Nanobody substitutions against Undibacterium FlgB

The target is the flagellar basal body rod protein FlgB from Undibacterium.

Target sequence: MTHNLQSVTTATVGLALDAATLRHQAIANNIANVNTEGYVPVQINFASYMEQLEQLSAPTQGKGSQKHSIGQLELEPVFDVNGNPAKVSLDTEVAAMAHNTVQYQALIKALNRHYAIMSSAVTDGKK

Starting nanobody, numbered sequentially along the chain: QVQLQESGGGLVQPGGSLRLSCAASGSDDPIIQMGWYRQTPGNQRELVATISSGGRLNYADSLKGRFTISRENAENTVYLQMNSLKPEDTAIYYCKYILQTASFTLMEYWGQGTQVTVSS

Co-folded model of the target and the binder:
Amino acid sequence: MTHNLQSVTTATVGLALDAATLRHQAIANNIANVNTEGYVPVQINFASYMEQLEQLSAPTQGKGSQKHSIGQLELEPVFDVNGNPAKVSLDTEVAAMAHNTVQYQALIKALNRHYAIMSSAVTDGKK
Amino acid sequence: QVQLQESGGGLVQPGGSLRLSCAASGSDDPIIQMGWYRQTPGNQRELVATISSGGRLNYADSLKGRFTISRENAENTVYLQMNSLKPEDTAIYYCKYILQTASFTLMEYWGQGTQVTVSS
Repeated sequence: MTHNLQSVTTATVGLALDAATLRHQAIANNIANVNTEGYVPVQINFASYMEQLEQLSAPTQGKGSQKHSIGQLELEPVFDVNGNPAKVSLDTEVAAMAHNTVQYQALIKALNRHYAIMSSAVTDGKK
Repeated sequence: QVQLQESGGGLVQPGGSLRLSCAASGSDDPIIQMGWYRQTPGNQRELVATISSGGRLNYADSLKGRFTISRENAENTVYLQMNSLKPEDTAIYYCKYILQTASFTLMEYWGQGTQVTVSS
């Protein structure tokens, strides 16, 4: 029994959840360290996320060439035009955190709907 | 404890060259970026050049072609080759490293600085 299409779908949602989790942690760290001397603000490297997403779409077939854990998505420093760490705006970071939370909840709901569909297909015909 | 040690500064005539080096010790944390900044009295530190762990280079526009940043692959050492030096290049040159000290925490560390003086 092979579930390659379902495995790719689950892996894609999983990557999106990992990205949302990483983004939340980055934002939380920026807020927590707004006044910390030497702290450099962070964000998700969008190119690394797109690269991981492309790997899921390629014919990798789940081979173990690499793992898509939260630690494999890349963070990047945020600099201003002068090469100094960017100024963190608390209002902007709080708004970004709220937006990311909504996105995370939508992904969880999509995953739960996916499992409900799979469960219905397995248990169909007994009622 | 992270320690940065600059060397290679000094007095040089206009048109001359110097090579600065900076070695980091006291940490096994991943290096995200290495770079050089300079400061004249009464002014803010300004970017000279940076090199990322992936090799991406960034130079201040005014210094392109005269200054070259490089790193030693197996060592925690960054270099700045400064050619065609001018009196305007007289400054204290600082190295800076950015280390990943935790999963979501990047911290910058500065050296003590090395004086470069370009005088006829």

All structures and binding effects described here are computational predictions, and none comes from an experiment.

The first trial makes p.Ile32Leu in the nanobody's CDR1, where isoleucine rests against target Pro77. The substitution is predicted to be deleterious, and the starting design remains the current lead. The variant cannot be placed reliably on the target. Since the two residues are isomers, side-chain shape may matter here beyond hydrophobicity alone.

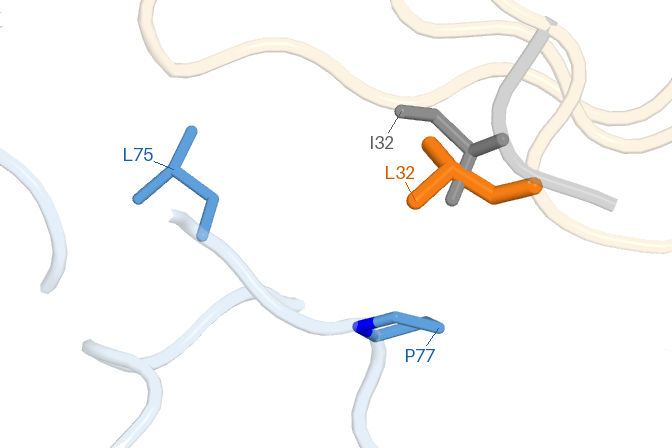
The p.Ile32Leu site with target Leu75 and Pro77, showing the old side chain in gray, the new one in orange and target residues in blue. Dashes in these pictures mark polar contacts in a single prediction; the description keeps to bonds found in a majority of the models.

Next door, p.Gln33Phe replaces a glutamine that lies against target Phe79. The predicted effect is neutral, so glutamine stays. Phenylalanine reaches the same partner, and pairing two aromatic rings apparently adds little to what glutamine already provides.

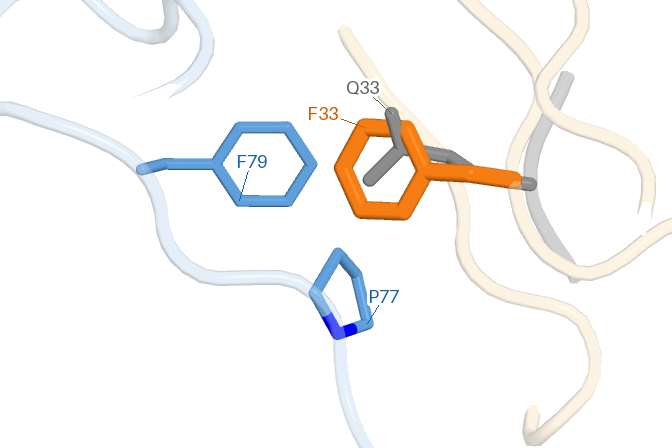
Close-up of p.Gln33Phe with target Pro77 and Phe79.

In CDR3, p.Ser103Asp changes a serine that only grazes target Leu75. This is predicted to be strongly deleterious and is dropped. No dependable binding mode emerges. A short, charged side chain may be costly to desolvate beside a leucine, though there are no contacts to confirm that.

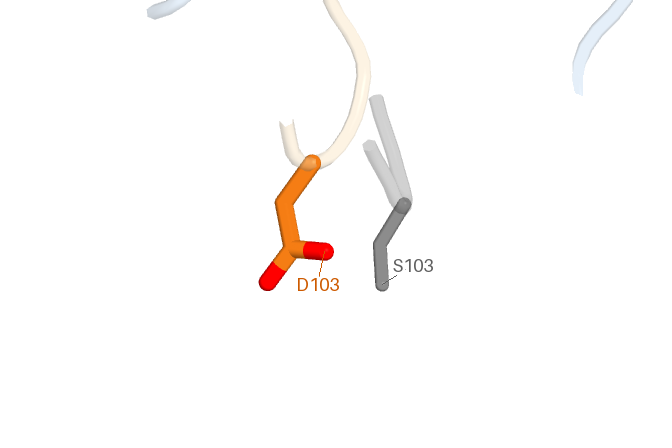
Close-up of p.Ser103Asp, with no target residue near enough to draw.

The nanobody's Glu108, also in CDR3, makes a backbone-to-backbone hydrogen bond with target Gly38 and touches Gly38, Val40 and Pro85. Shortening it with p.Glu108Asp is predicted to be deleterious, and glutamate is retained. Aspartate keeps the hydrogen bond and the Gly38 and Val40 contacts but falls short of Pro85. That loss need not be the cause, as drawing the carboxylate closer to a nonpolar patch could itself be unfavorable.

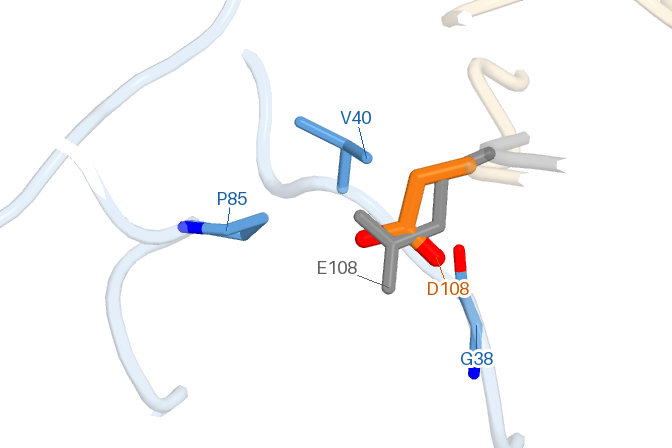
Close-up of p.Glu108Asp with target Gly38, Val40 and Pro85.

The following trial, p.Met107Gln, alters a CDR3 methionine that lies over the target loop at Gly38 and Tyr39. The prediction is strongly deleterious, leaving the current lead unchanged. The model no longer settles on a credible complex. Glutamine is about as long as methionine, which suggests that this surface prefers a nonpolar thioether to an amide.

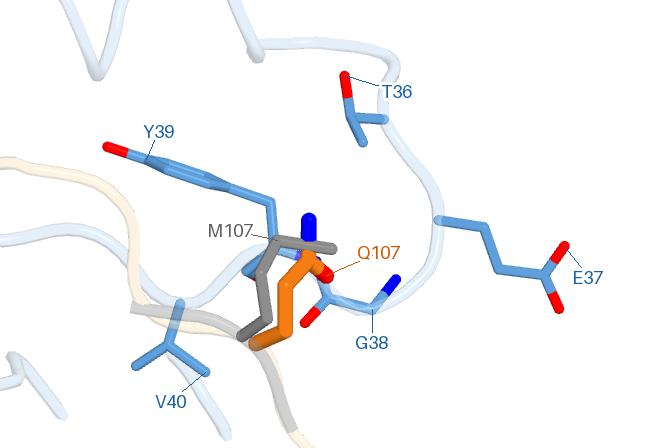
Close-up of p.Met107Gln with target Thr36, Glu37, Gly38, Tyr39 and Val40.

With p.Ser103Phe, an aromatic ring replaces the nanobody serine that skims target Leu75. It is predicted to be neutral and is not carried forward. The ring finds target Leu22 as well as Leu75, so there is room for bulk, but the added hydrophobic contact brings no clear gain.

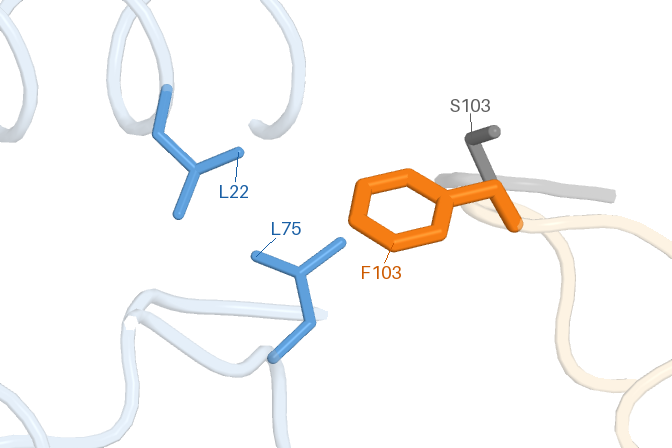
Close-up of p.Ser103Phe with target Leu22 and Leu75.

An aromatic side chain also goes in with p.Met107Tyr, in place of the methionine covering target Gly38 and Tyr39. Here the substitution is predicted to be strongly deleterious, and methionine stays. The docking becomes uncertain, as it does with glutamine. Together the two results suggest a need for a flexible, nonpolar chain that neither an amide nor a rigid phenol can meet.

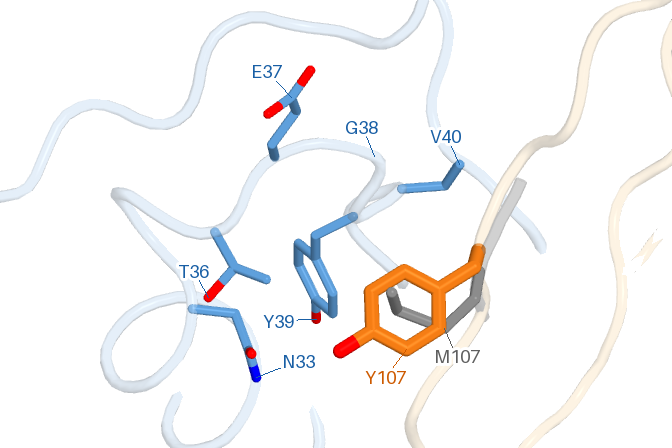
Close-up of p.Met107Tyr with target Asn33 and Thr36 through Val40.

The nanobody's Phe104, in CDR3, contacts the target helix at Leu22, Gln25 and Asn29, along with strand residue Leu75. Replacing it through p.Phe104Leu is predicted to be beneficial, and this variant becomes the current lead. Leucine gives up Leu22 and keeps the other partners, while its backbone gains a hydrogen bond to Asn29. The smaller side chain probably lets the loop settle closer to the helix.

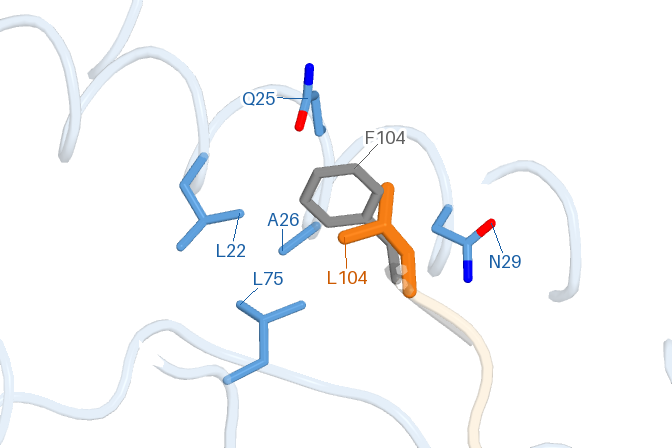
Close-up of p.Phe104Leu with target Leu22, Gln25, Ala26, Asn29 and Leu75.

On that background, p.Ile98Met changes a CDR3 isoleucine seated against target Val40 and Phe79. A strongly deleterious effect is predicted, so the substitution is discarded. The variant has no trustworthy placement on the target. Both residues are hydrophobic, so the compact, beta-branched shape of isoleucine may be what fits this patch or braces the loop.

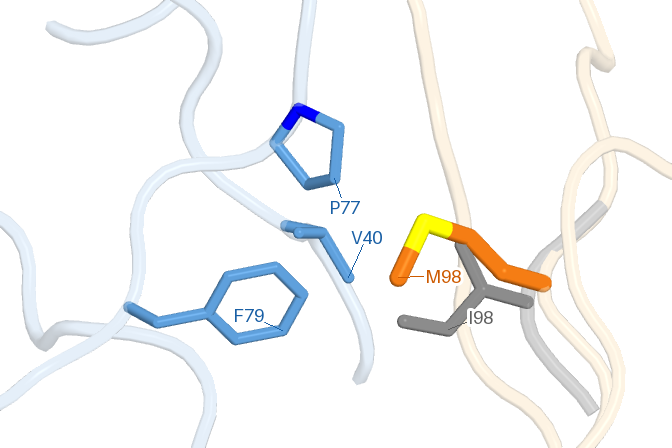
Close-up of p.Ile98Met with target Val40, Pro77 and Phe79.

Then p.Ser103Arg puts a long, basic side chain where the nanobody's serine makes only glancing contact with target Leu75. This is predicted to be beneficial and joins p.Phe104Leu in the current lead. Arginine forms a hydrogen bond to target Gln25. Its length plausibly carries the charged group out to a polar partner on the helix, an option the short aspartate lacks.

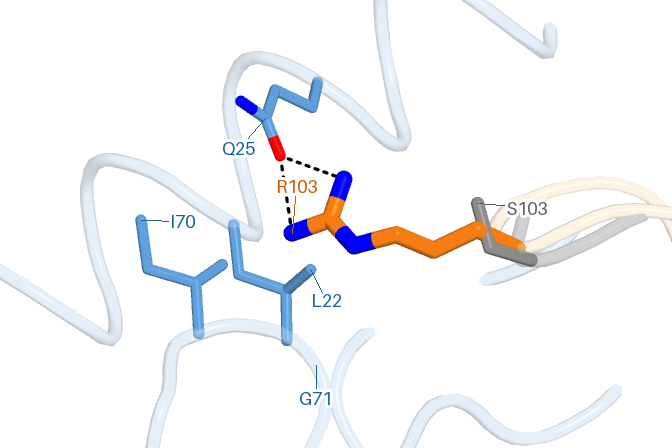
Close-up of p.Ser103Arg with target Leu22, Gln25, Ile70 and Gly71.

Leu106 in the nanobody's CDR3 shares a main-chain hydrogen bond with target Val40 and nestles against Val42 and Pro77. Enlarging it with p.Leu106Trp is predicted to be deleterious, and the current lead stands. Tryptophan keeps those interactions and adds contact with target Val40, Leu75 and Glu76, while nanobody Lys96 gains a hydrogen bond to the backbone of target Gly83. However, nanobody Ile32, Gln33 and Glu108 lose their contacts with target Pro77, Phe79 and Val40, respectively. The indole seems to win local contact by prying its neighbors away.

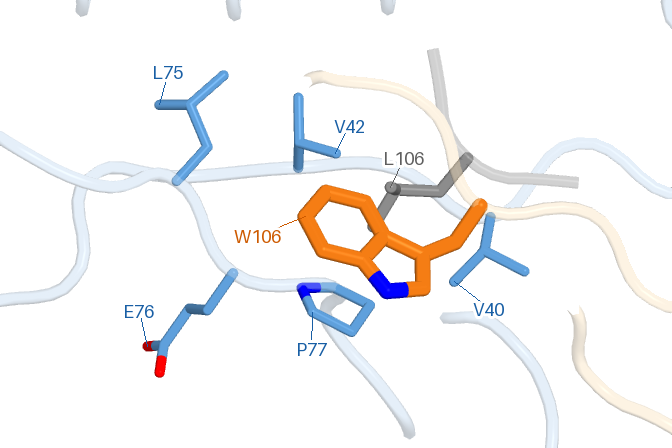
Close-up of p.Leu106Trp with target Val40, Val42, Leu75, Glu76 and Pro77.

The substitution p.Glu108Ala trims a glutamate that, in the current lead, touches target Gly38 and Val40 and bonds to Gly38 through the backbone. The outcome is predicted to be neutral, and glutamate is kept. Only the backbone bond survives at this position. Elsewhere, nanobody Ile32 and Gln33 leave target Pro77 and Phe79, while framework Tyr37 leans on target Gly83, and framework Gln44 and Leu47 hydrogen-bond to target Asn82. These changes may offset one another, and the carboxylate appears dispensable.

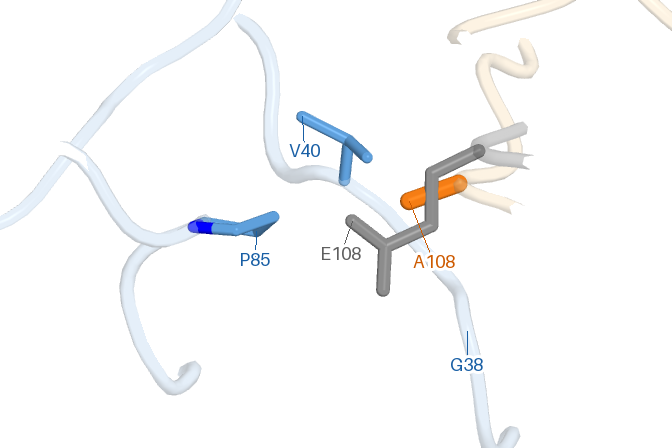
Close-up of p.Glu108Ala with target Gly38, Val40 and Pro85.

With p.Leu106Gln, an amide replaces the leucine that sits against target Val42 and Pro77 and bonds to the Val40 backbone. It is predicted to be strongly deleterious and is set aside. Glutamine preserves all of these interactions, although nanobody Leu104 loses touch with target Leu75. So small a change in contacts hardly explains the result, and the likelier cost is burying a polar group among nonpolar residues.

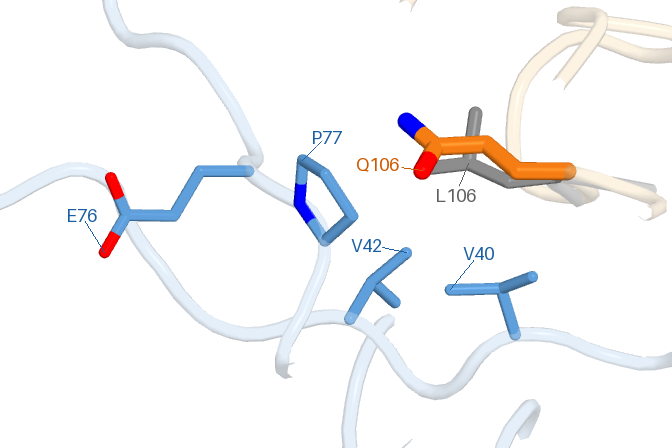
Close-up of p.Leu106Gln with target Val40, Val42, Glu76 and Pro77.

The same leucine, with its Val40 backbone bond and its contacts to target Val42 and Pro77, is changed by p.Leu106Met. Methionine is predicted to be beneficial and enters the current lead. It retains leucine's interactions and extends to target Leu75 and Glu76, without the losses seen around tryptophan. A slender, nonpolar chain can presumably follow the surface of these strands without displacing its neighbors.

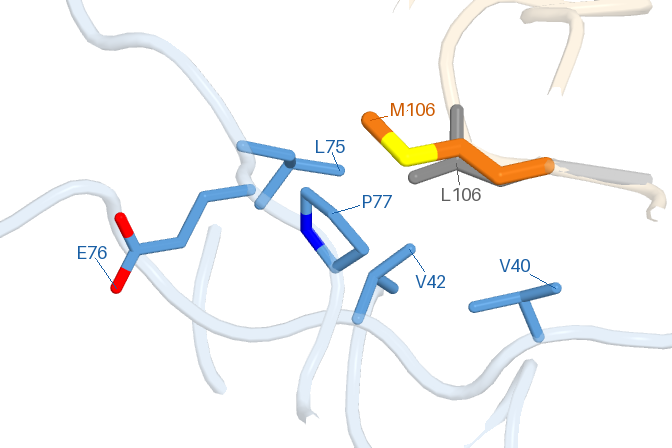
Close-up of p.Leu106Met with target Val40, Val42, Leu75, Glu76 and Pro77.

Back in CDR1, p.Met34Ser replaces a methionine that has no persistent contact with the target. The prediction is neutral, and methionine remains. Serine makes no lasting contact either. This position usually faces the core of a nanobody, so an unchanged binding prediction says little about folding stability.

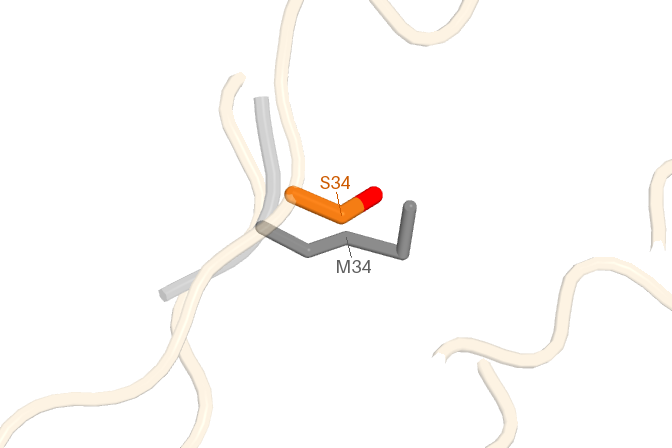
Close-up of p.Met34Ser, with no target residue within drawing range.

In CDR2, p.Leu57Ile exchanges a leucine that likewise does not engage the target consistently. This substitution is predicted to be neutral and is not adopted. Isoleucine also stays clear of the target, which probably explains why the change in branching makes no difference.

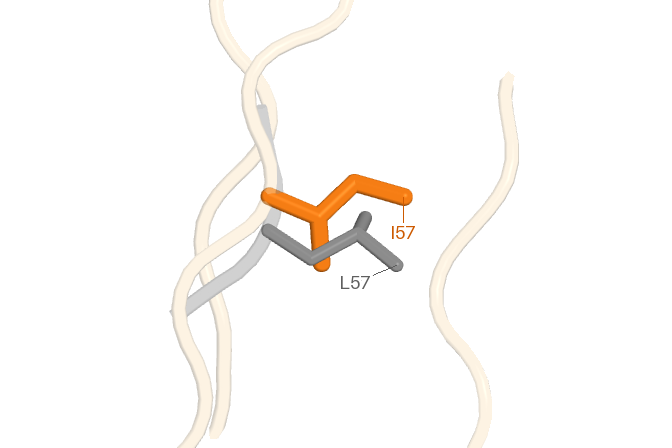
Close-up of p.Leu57Ile, with no target residue close enough to show.

Next, p.Glu108Tyr puts a ring in place of the glutamate that contacts target Gly38 and Val40 and holds the Gly38 backbone bond. The predicted effect is deleterious, so glutamate stays. Tyrosine reaches target Val40, Phe79 and Pro85, but the Gly38 bond disappears and the nanobody shifts. Its Gln33 leaves target Phe79, and its Ile98 leaves target Val40. Framework Tyr37 trades its hydrogen bond to target Gly83 for packing against Asn82 and Gly83, while Gln44 bonds to Asn82. The ring appears to compete for surface that other nanobody residues already use.

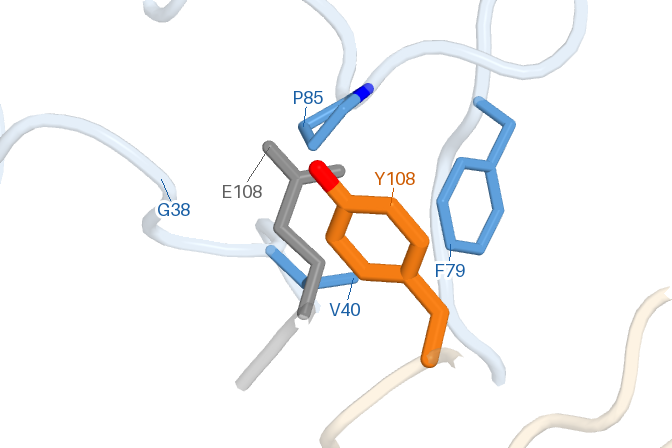
Close-up of p.Glu108Tyr with target Gly38, Val40, Phe79 and Pro85.

With p.Arg103Tyr, the nanobody arginine that hydrogen-bonds to target Gln25 gives way to tyrosine. The change is predicted to be neutral, and arginine is retained. Tyrosine lacks that bond and lies against target Leu22 instead. Packing may compensate for the polar interaction, so positive charge does not seem essential. The contacts do not explain why tyrosine matches arginine when phenylalanine only matched serine, although the backgrounds differ.

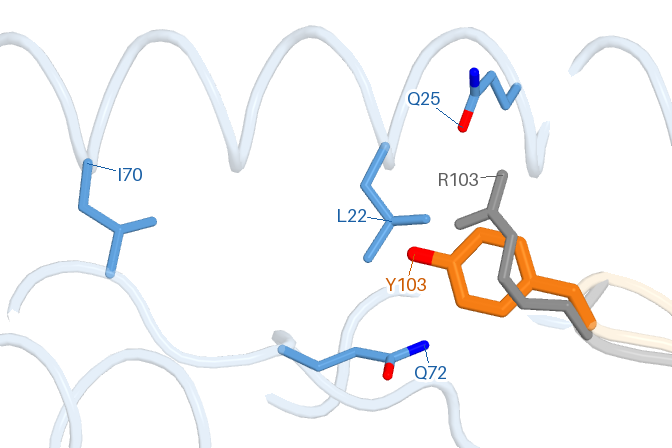
Close-up of p.Arg103Tyr with target Leu22, Gln25, Ile70 and Gln72.

The best design overall carries p.Ser103Arg, p.Phe104Leu and p.Leu106Met. It is predicted to bind far better than the starting nanobody, and its interface is modelled with confidence.

Final sequence: QVQLQESGGGLVQPGGSLRLSCAASGSDDPIIQMGWYRQTPGNQRELVATISSGGRLNYADSLKGRFTISRENAENTVYLQMNSLKPEDTAIYYCKYILQTARLTMMEYWGQGTQVTVSS

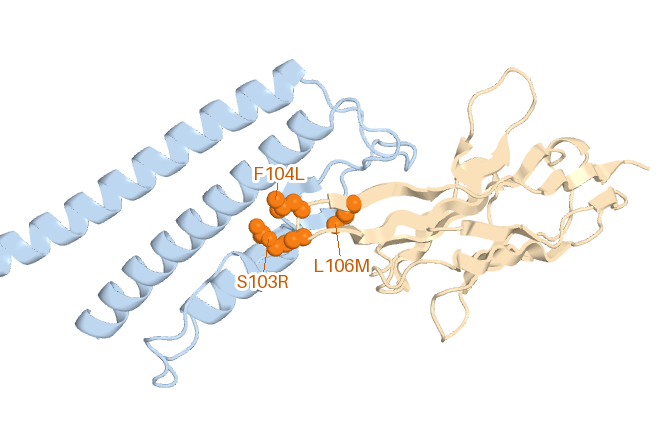
The final complex, with the target in pale blue, the nanobody in pale orange and side chains that differ from the start as orange spheres.

Against FlgB, the predictions favor an interface carried mainly by CDR3. Main-chain hydrogen bonds join nanobody positions 106 and 108 to target Val40 and Gly38. At the target helix, nanobody Arg103 bonds to Gln25, while the Leu104 backbone and Thr105 bond to Asn29. Around these, nanobody Ile32 meets target Pro77, Gln33 meets Phe79, and framework Tyr37 bonds to the Gly83 backbone.

The favored side chains are mostly nonpolar and moderate in size: methionine at nanobody position 106 across the target strands, methionine at 107 over Gly38 and Tyr39, leucine at 104, and beta-branched isoleucine at 32 and 98. Position 103 does best with arginine or tyrosine, 108 accepts glutamate or alanine, and 33 tolerates phenylalanine. The predictions argue against aspartate at 103 or 108, glutamine at 106 or 107, and the large aromatics tried at 106 through 108. Extra contact at one position is of little use when it unseats the rest of the interface.